# Designing a minibinder against a YdhG-like protein

The surface this binder covers is a stretch of β-sheet and its neighboring loops, where a tryptophan, an isoleucine and a histidine lie among positively charged side chains. It belongs to a YdhG-like domain-containing protein from Micrococcales.

Target sequence: MTHGEQDVDEWLDLQTHDLIDGARAVRAAILRTVPDATESVKWQAPNFALDDDFATFSMRRPGTLQVILHTGAKPKPELPAIQVDDVGGRLKWASHNRAIVTFTSNQDVVESLPQFEKTVGAWVKSL

Starting binder, a helical protein of 68 residues: SEEEVEAAFNAAVVNGSSGEIARIAAQLSDKSLRRKLDYLDEQRKAGKLSPDEKKVFNAVADVFESVQ

This is the structural model for those sequences.
Amino acid sequence: MTHGEQDVDEWLDLQTHDLIDGARAVRAAILRTVPDATESVKWQAPNFALDDDFATFSMRRPGTLQVILHTGAKPKPELPAIQVDDVGGRLKWASHNRAIVTFTSNQDVVESLPQFEKTVGAWVKSL
Amino acid sequence: SEEEVEAAFNAAVVNGSSGEIARIAAQLSDKSLRRKLDYLDEQRKAGKLSPDEKKVFNAVADVFESVQ
């Protein structure tokens, strides 16, 4: 659990990022796909959790929105075996348990959203 | 070893450049990267994040957000 939760909606309203509309759409897609998820602002970005964190945005670079899919930091006896179908080749794997989806425009988000929802669903199901 | 990487990271935070911090951070486990980000974000929320610690946050976040 994070300390000090900030309202993600309010945080997004303060941003001047090129992909802010895309970020709102991706947030909505995560919440639709994972309705039990909790959200918070963490590391200066929207963050999503079930038992542990599993998705965190990065908006630190203008012109890109990244979603880091990961397995959190809580101690675990065994790390989850992530099983996702990387149709379209959007996932870039940084490790067994950390993959990055990058969007380069709001249109890119809109076009990719159905596949992104499938990816998030499979990610969470693997947790 | 993981302990050796952690010790090198801690030394780099005290003595090293942003590039050295990032290079060593790239060798940290996902769990360690996450915990360091959590710690630094809590310091920021408490108003305790120094300019040097902002540099550390950016270096660790860059590693967490990128492929190797």
């Amino acid at each position: 659990m994070t300390h000090g939760e900030q309202d993600v909606d309010e945080w997004l309203d303060l941003q001047t990022h090129d992909l802010i509309d895309g970020a709102r759409a991706v947030r909505a897609a995560i919440l639709r796909t994972v309705p039990d998820a909790t959200e918070s602002v963490k590391w200066q970005a929207p963050n999503f959790a079930l038992d542990d964190d599993f998705a965190t945005f990065s908006m630190r670079r203008p012109g890109t929105l990244q979603v880091i899919l990961h397995t959190g930091a809580k101690p675990k006896p065994e790390l989850p075996a992530i099983q996702v179908d990387d149709v379209g080749g959007r996932l870039k794997w940084a490790s067994h348990n950390r993959a990055i989806v990058t969007f380069t425009s709001n249109q890119d988000v809109v076009e990719s959203l159905p596949q992104f929802e499938k990816t998030v669903g499979a990610w969470v199901k693997s947790l | 070893s993981e302990e050796e990487v952690e010790a090198a990271f801690n030394a780099a935070v005290v003595n090293g450049s942003s590039g050295e911090i990032a290079r060593i951070a790239a060798q940290l486990s996902d769990k360690s990267l996450r915990r360091k980000l959590d710690y630094l974000d809590e310091q920021r929320k408490a108003g305790k994040l120094s300019p040097d610690e902002k540099k550390v946050f950016n270096a660790v976040a860059d590693v967490f957000e990128s492929v190797q």

All structures and binding effects here are predicted by computation, not measured in a laboratory.

Binder helix 3 runs past target Trp43 and Ala73, while helix 4 reaches target Trp43, Ser58, Arg60, Ile68 and Arg98. Each round alters the incumbent, the best design so far, and is judged against it.

## Round 1: D62V

Binder Asp62, on helix 4, forms a salt bridge with target Arg60. Valine is predicted to impair binding and is not kept. The variant cannot be placed reliably on the target, but losing the charge pair is a plausible cause.

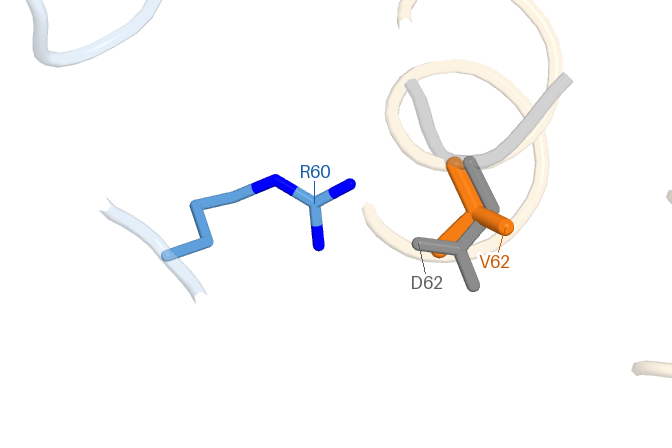
D62V laid onto the earlier pose near target Arg60, with the old side chain gray, the new one orange and target residues blue. The close-ups each come from a single predicted structure, whose polar contacts are dashed; the discussion ignores those that don't recur across predictions.

## Round 2: K31A

Binder Lys31, on helix 3, rests against target Ala73. Alanine comes out far ahead in the prediction, and this variant becomes the incumbent.

Ala31 keeps the contact, binder Arg35 also meets target Ala73, and binder Arg34 gains hydrogen bonds to target Asn47 and Thr56. Trimming a long, charged side chain probably lets the helix settle against the loop.

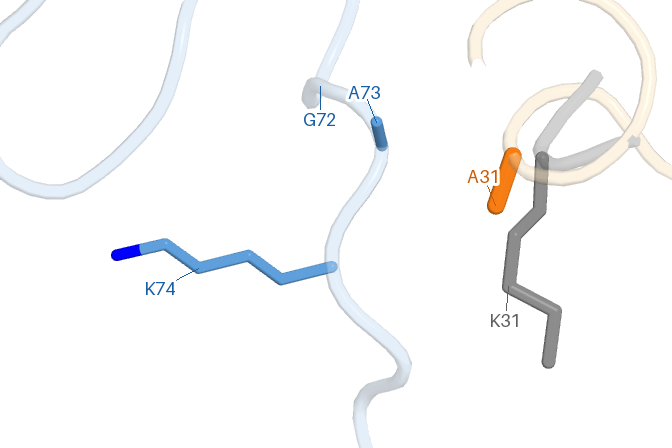
K31A beside target Gly72, Ala73 and Lys74.

## Round 3: E65D

Binder Glu65, on helix 4, hydrogen-bonds to target Ser58, touches Ile68 and pairs with Arg60. The predicted effect of aspartate is strongly negative, so the incumbent stands. No dependable pose emerges to explain why a shorter acid fares so poorly in this background.

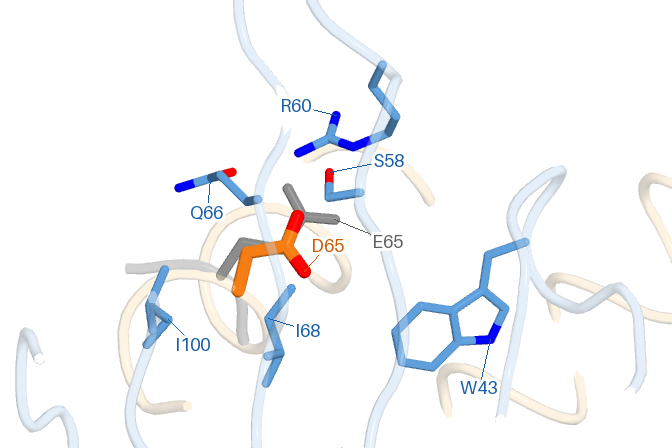
E65D laid onto the earlier pose, near target Ser58, Arg60 and Ile68.

## Round 4: G16L/A61L/E65D

Binder Gly16 lies in a loop without steady target contact, Ala61 on helix 4 grazes target Arg60, and Glu65 pairs with that arginine. The modelled interaction gets weaker, and the set is dropped.

Leu61 meets target Trp43 and Arg60, and Asp65 preserves the glutamate's contacts. However, binder Arg34 and Arg35 lose hydrogen bonds, suggesting that helix 4 gains at the expense of helix 3.

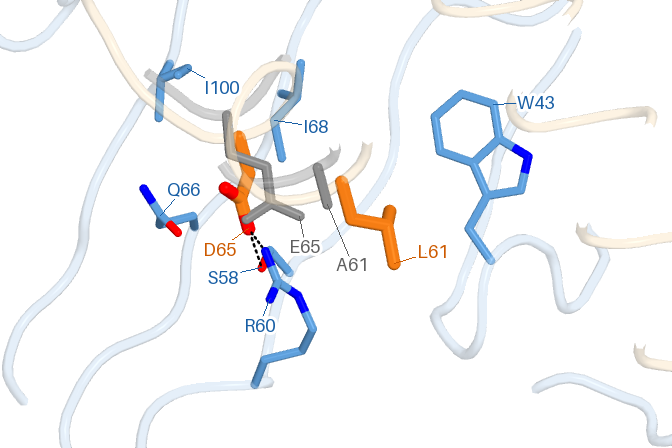
E65D and A61L among target Trp43, Ser58, Arg60 and Ile68.

## Round 5: R44I/K45R/E65T

On helix 3, binder Arg44 lies against target Gln44 and binder Lys45 skims target Val41. Binder Glu65 bridges to target Arg60. The combination is predicted to be very damaging and is discarded.

Ile44 hardly reaches its partner, while Arg45 hydrogen-bonds to the target Val41 backbone. Thr65 gains a hydrogen bond to target Arg61 but loses the Ser58 hydrogen bond and the salt bridge, which may contribute to the decline.

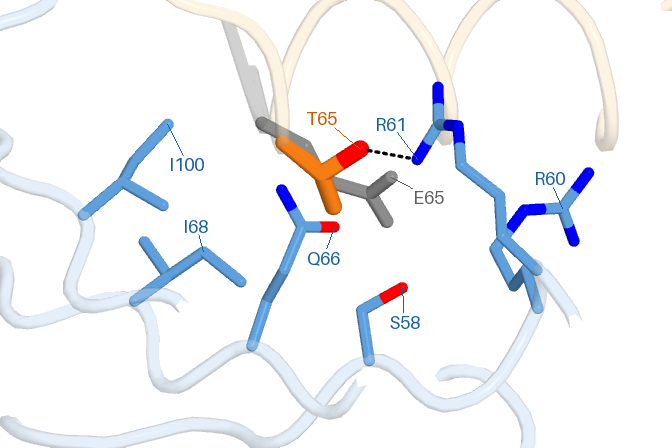
E65T near target Ser58, Arg60, Arg61 and Ile68.

## Round 6: D30L/L37F/F57Y

Binder Asp30, on helix 3, hydrogen-bonds to target Ser95 and pairs with Arg98. Binder Leu37 and Phe57 both touch target Trp43. This variant comes out behind in the prediction and is set aside.

Leu30 shifts to target His70 and Gly72, Phe37 meets target Trp43 and Gln44, and Tyr57 leaves the tryptophan. Either the lost polar contacts or the altered packing could be responsible.

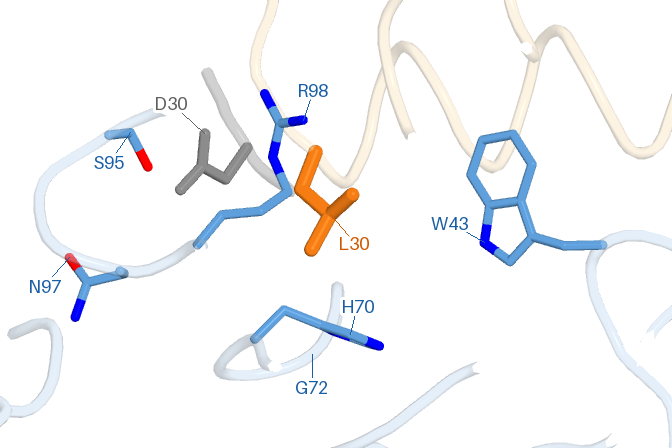
D30L with target His70, Gly72, Ser95 and Arg98.

## Round 7: L37F/A46H/A61D

Binder Leu37 contacts target Trp43, binder Ala46 on helix 3 has no steady partner, and Ala61 brushes target Arg60. The substitutions are predicted to impair binding severely, and none is kept. The pose is too uncertain for contacts to explain the result.

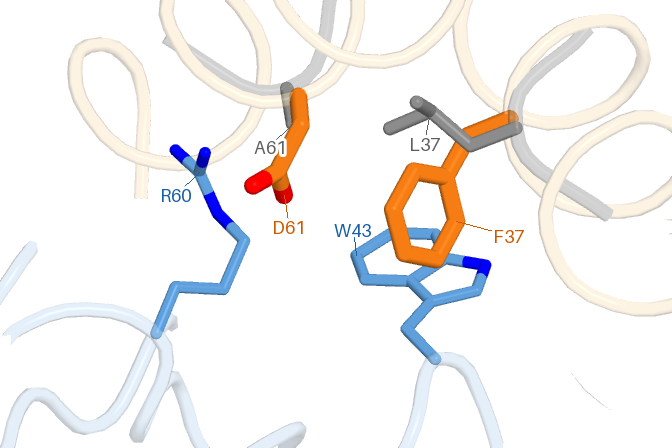
L37F and A61D laid onto the earlier pose, beside target Trp43 and Arg60.

## Round 8: R35P/D41I/A61Q

Binder Arg35 and Asp41 hydrogen-bond to the backbones of target Ala73 and Trp43, respectively, while binder Ala61 just reaches target Arg60. The modelled interaction gets much weaker, leaving the incumbent in place.

The binder adopts another pose, in which none of the new residues holds a steady contact. Proline may distort helix 3, and an isoleucine side chain cannot replace the aspartate's hydrogen bond.

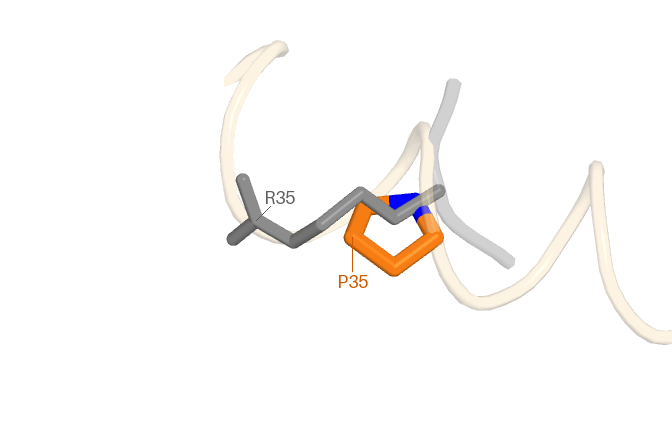
R35P, with the old binder laid onto the new pose and no target residue close enough to draw.

## Round 9: L37M/F57L/E65N

Binder Leu37 and Phe57 lean on target Trp43, and binder Glu65 pairs with target Arg60. The predicted effect is strongly negative, and the set is rejected.

Met37 still touches the tryptophan, but Leu57 does not. Asn65 keeps the hydrogen bond to target Ser58 without the salt bridge. Losing an aromatic contact and a charge together probably costs binding.

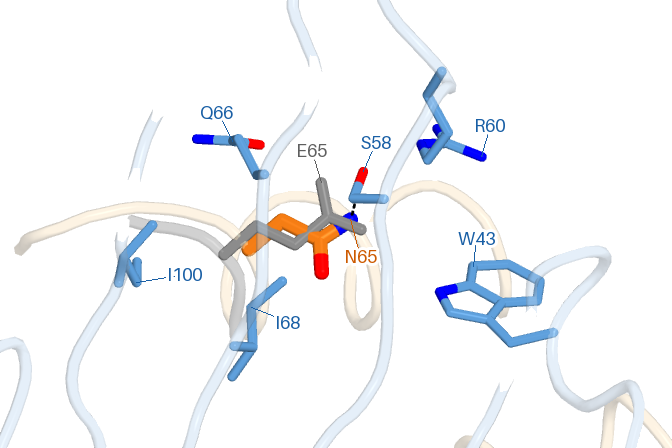
E65N near target Ser58, Arg60 and Ile68.

## Round 10: R34I/A61L/E65D

Binder Arg34 lies against target Trp43, His70, Gly72 and Ala73. It also bonds to target Asn47, Thr56 and Asp53, but sits near the like charge of Lys42. Binder Ala61 and Glu65 both reach target Arg60. The set is predicted to be highly advantageous, and all three substitutions join K31A in the incumbent.

Ile34 keeps the packing against target Trp43, His70, Gly72 and Ala73 without the charge repulsion. Leu61 rests on target Arg60, and Asp65 pairs with both target Arg60 and Arg61. Round 4 shared A61L/E65D, which suggests that Ile34 matters, although that round also carried G16L and R34I is not tested alone.

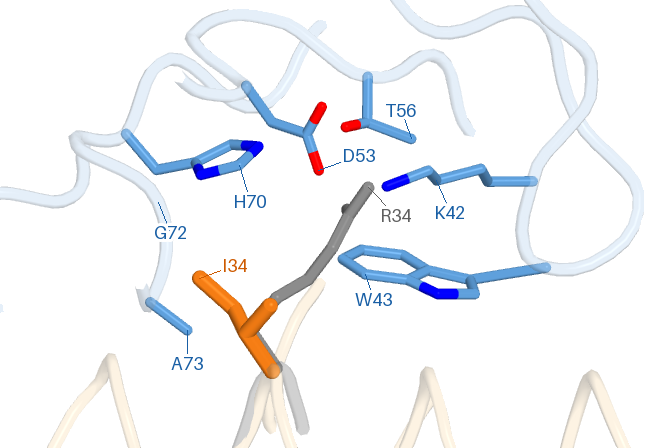
R34I among target Lys42, Trp43, Asp53, His70 and Ala73.

## Round 11: N58D

Binder Asn58, on helix 4, has no steady target contact. Aspartate is predicted to be tolerated, with no clear gain, and is not adopted. It finds no partner either, which likely explains the indifference.

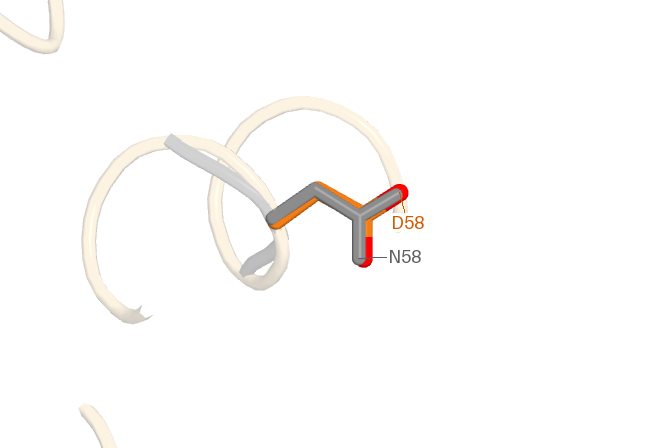
N58D, with no target residue close enough to draw.

## Round 12: R44D

Binder Arg44 rests against target Gln44. With aspartate, the modelled interaction is essentially unchanged, so the incumbent stays. Asp44 only grazes the glutamine, while binder Asp41 gains contact with target Lys42. The arginine's contact appears dispensable.

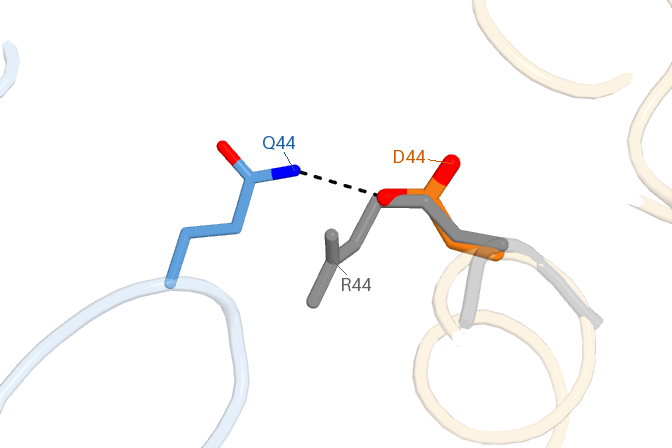
R44D beside target Gln44.

## Round 13: E2D/E42R/R44D

Binder Glu2 on helix 1 and Glu42 on helix 3 lack steady target contacts, while Arg44 touches target Gln44. The predicted effect is about neutral, and nothing is carried forward. Neither Asp2 nor Arg42 engages the target and Asp44 scarcely does, so these positions seem peripheral.

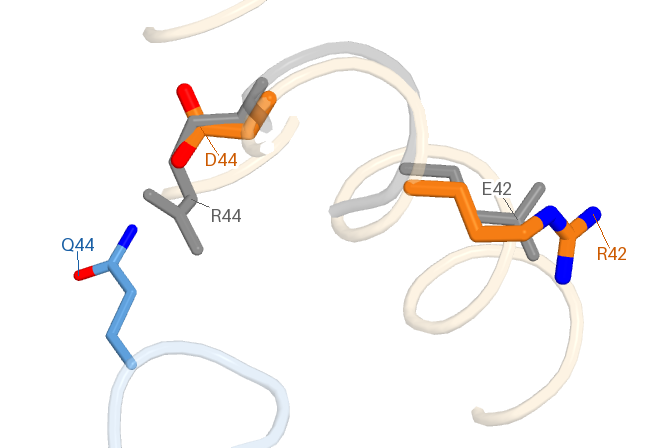
R44D and E42R with target Gln44.

## Round 14: R44A/N58K/D65F

Binder Arg44 touches target Gln44, binder Asn58 has no steady partner, and Asp65 bonds to target Ser58, Arg60 and Arg61. The variant comes out behind in the prediction and is dropped.

Ala44 loses its contact, and Lys58 brushes the like-charged target Arg60. Phe65 spreads over target Trp43, Thr56, Phe57, Ser58 and Ile68, while the binder's own Phe57 leaves the tryptophan. The added packing apparently fails to repay the lost salt bridges.

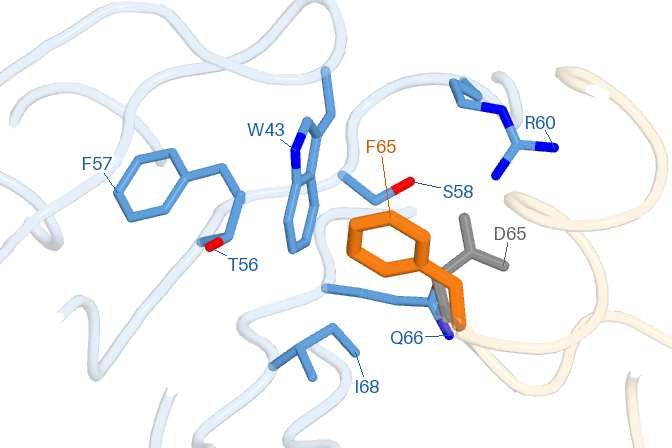
D65F among target Trp43, Thr56, Ser58, Arg60 and Ile68.

## Round 15: I34V/R35F/D65H

Binder Ile34 sits against target Trp43 and His70, binder Arg35 bonds to the target Ala73 backbone, and binder Asp65 pairs with target Arg60 and Arg61. The substitutions are predicted to be severely damaging, and the incumbent remains.

In a changed pose, Val34 makes only glancing contacts, Phe35 lands on target Ile68, His70 and Arg98, and His65 disengages. The new phenylalanine may compete for the patch that binder Phe64 normally occupies.

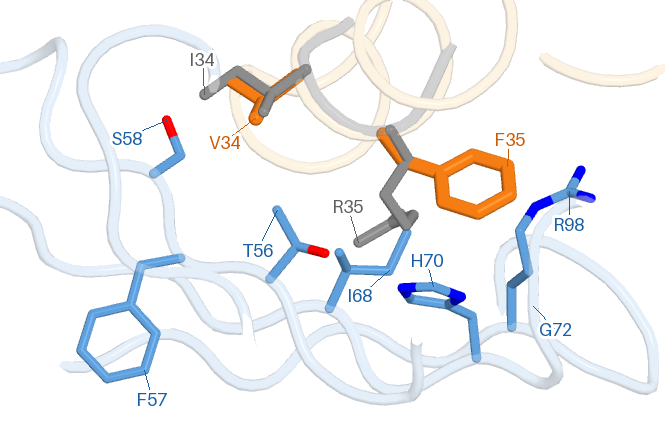
I34V and R35F, with the old binder laid onto the new pose, near target Ile68, His70 and Arg98.

## Round 16: L33M/D41S/L61N

Binder Leu33 skims target Arg98, binder Asp41 bonds to the target Trp43 backbone, and binder Leu61 rests on target Arg60. The modelled interaction gets far weaker, and the set is discarded. Without a reliable pose, the cause remains open.

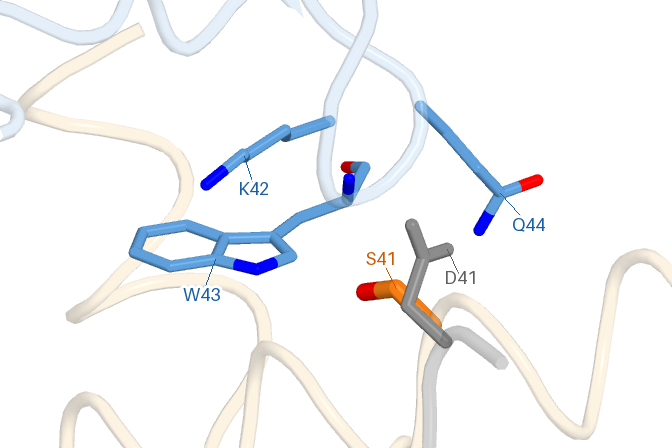
D41S laid onto the earlier pose, near target Lys42, Trp43 and Gln44.

## The final design and what this target wants

The best design is that of round 10, carrying K31A/R34I/A61L/E65D. It comes out far ahead of the start in the prediction, with a confidently modelled interface.

Final sequence: SEEEVEAAFNAAVVNGSSGEIARIAAQLSDASLIRKLDYLDEQRKAGKLSPDEKKVFNAVLDVFDSVQ

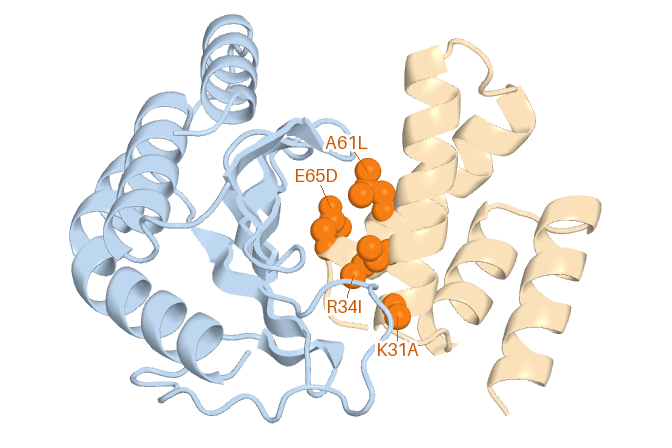
The final complex, with the target pale blue, the binder pale orange and the side chains that differ from the start as orange spheres.

The predictions favor hydrophobic side chains around target Trp43, supplied by binder Ile34, Leu37, Phe57 and Phe64, with hydrogen bonds from binder Asp38 and Asp41. The roles of Asp38 and Phe64 rest on modelled contacts alone. A small residue at binder position 31, facing target Ala73, is the only gain traced to a single substitution.

They also favor acids at binder positions 30, 62 and 65, opposite the target's arginines, with binder Leu61 against target Arg60. The preferred length at position 65 depends on context, since aspartate comes out ahead only alongside Ile34 and Leu61.

Binder positions 2, 42, 44 and 58 appear to allow some variation. The predictions disfavor removing the interface acids, placing proline within helix 3 and disturbing the packing around target Trp43, although most of that evidence comes from combined substitutions.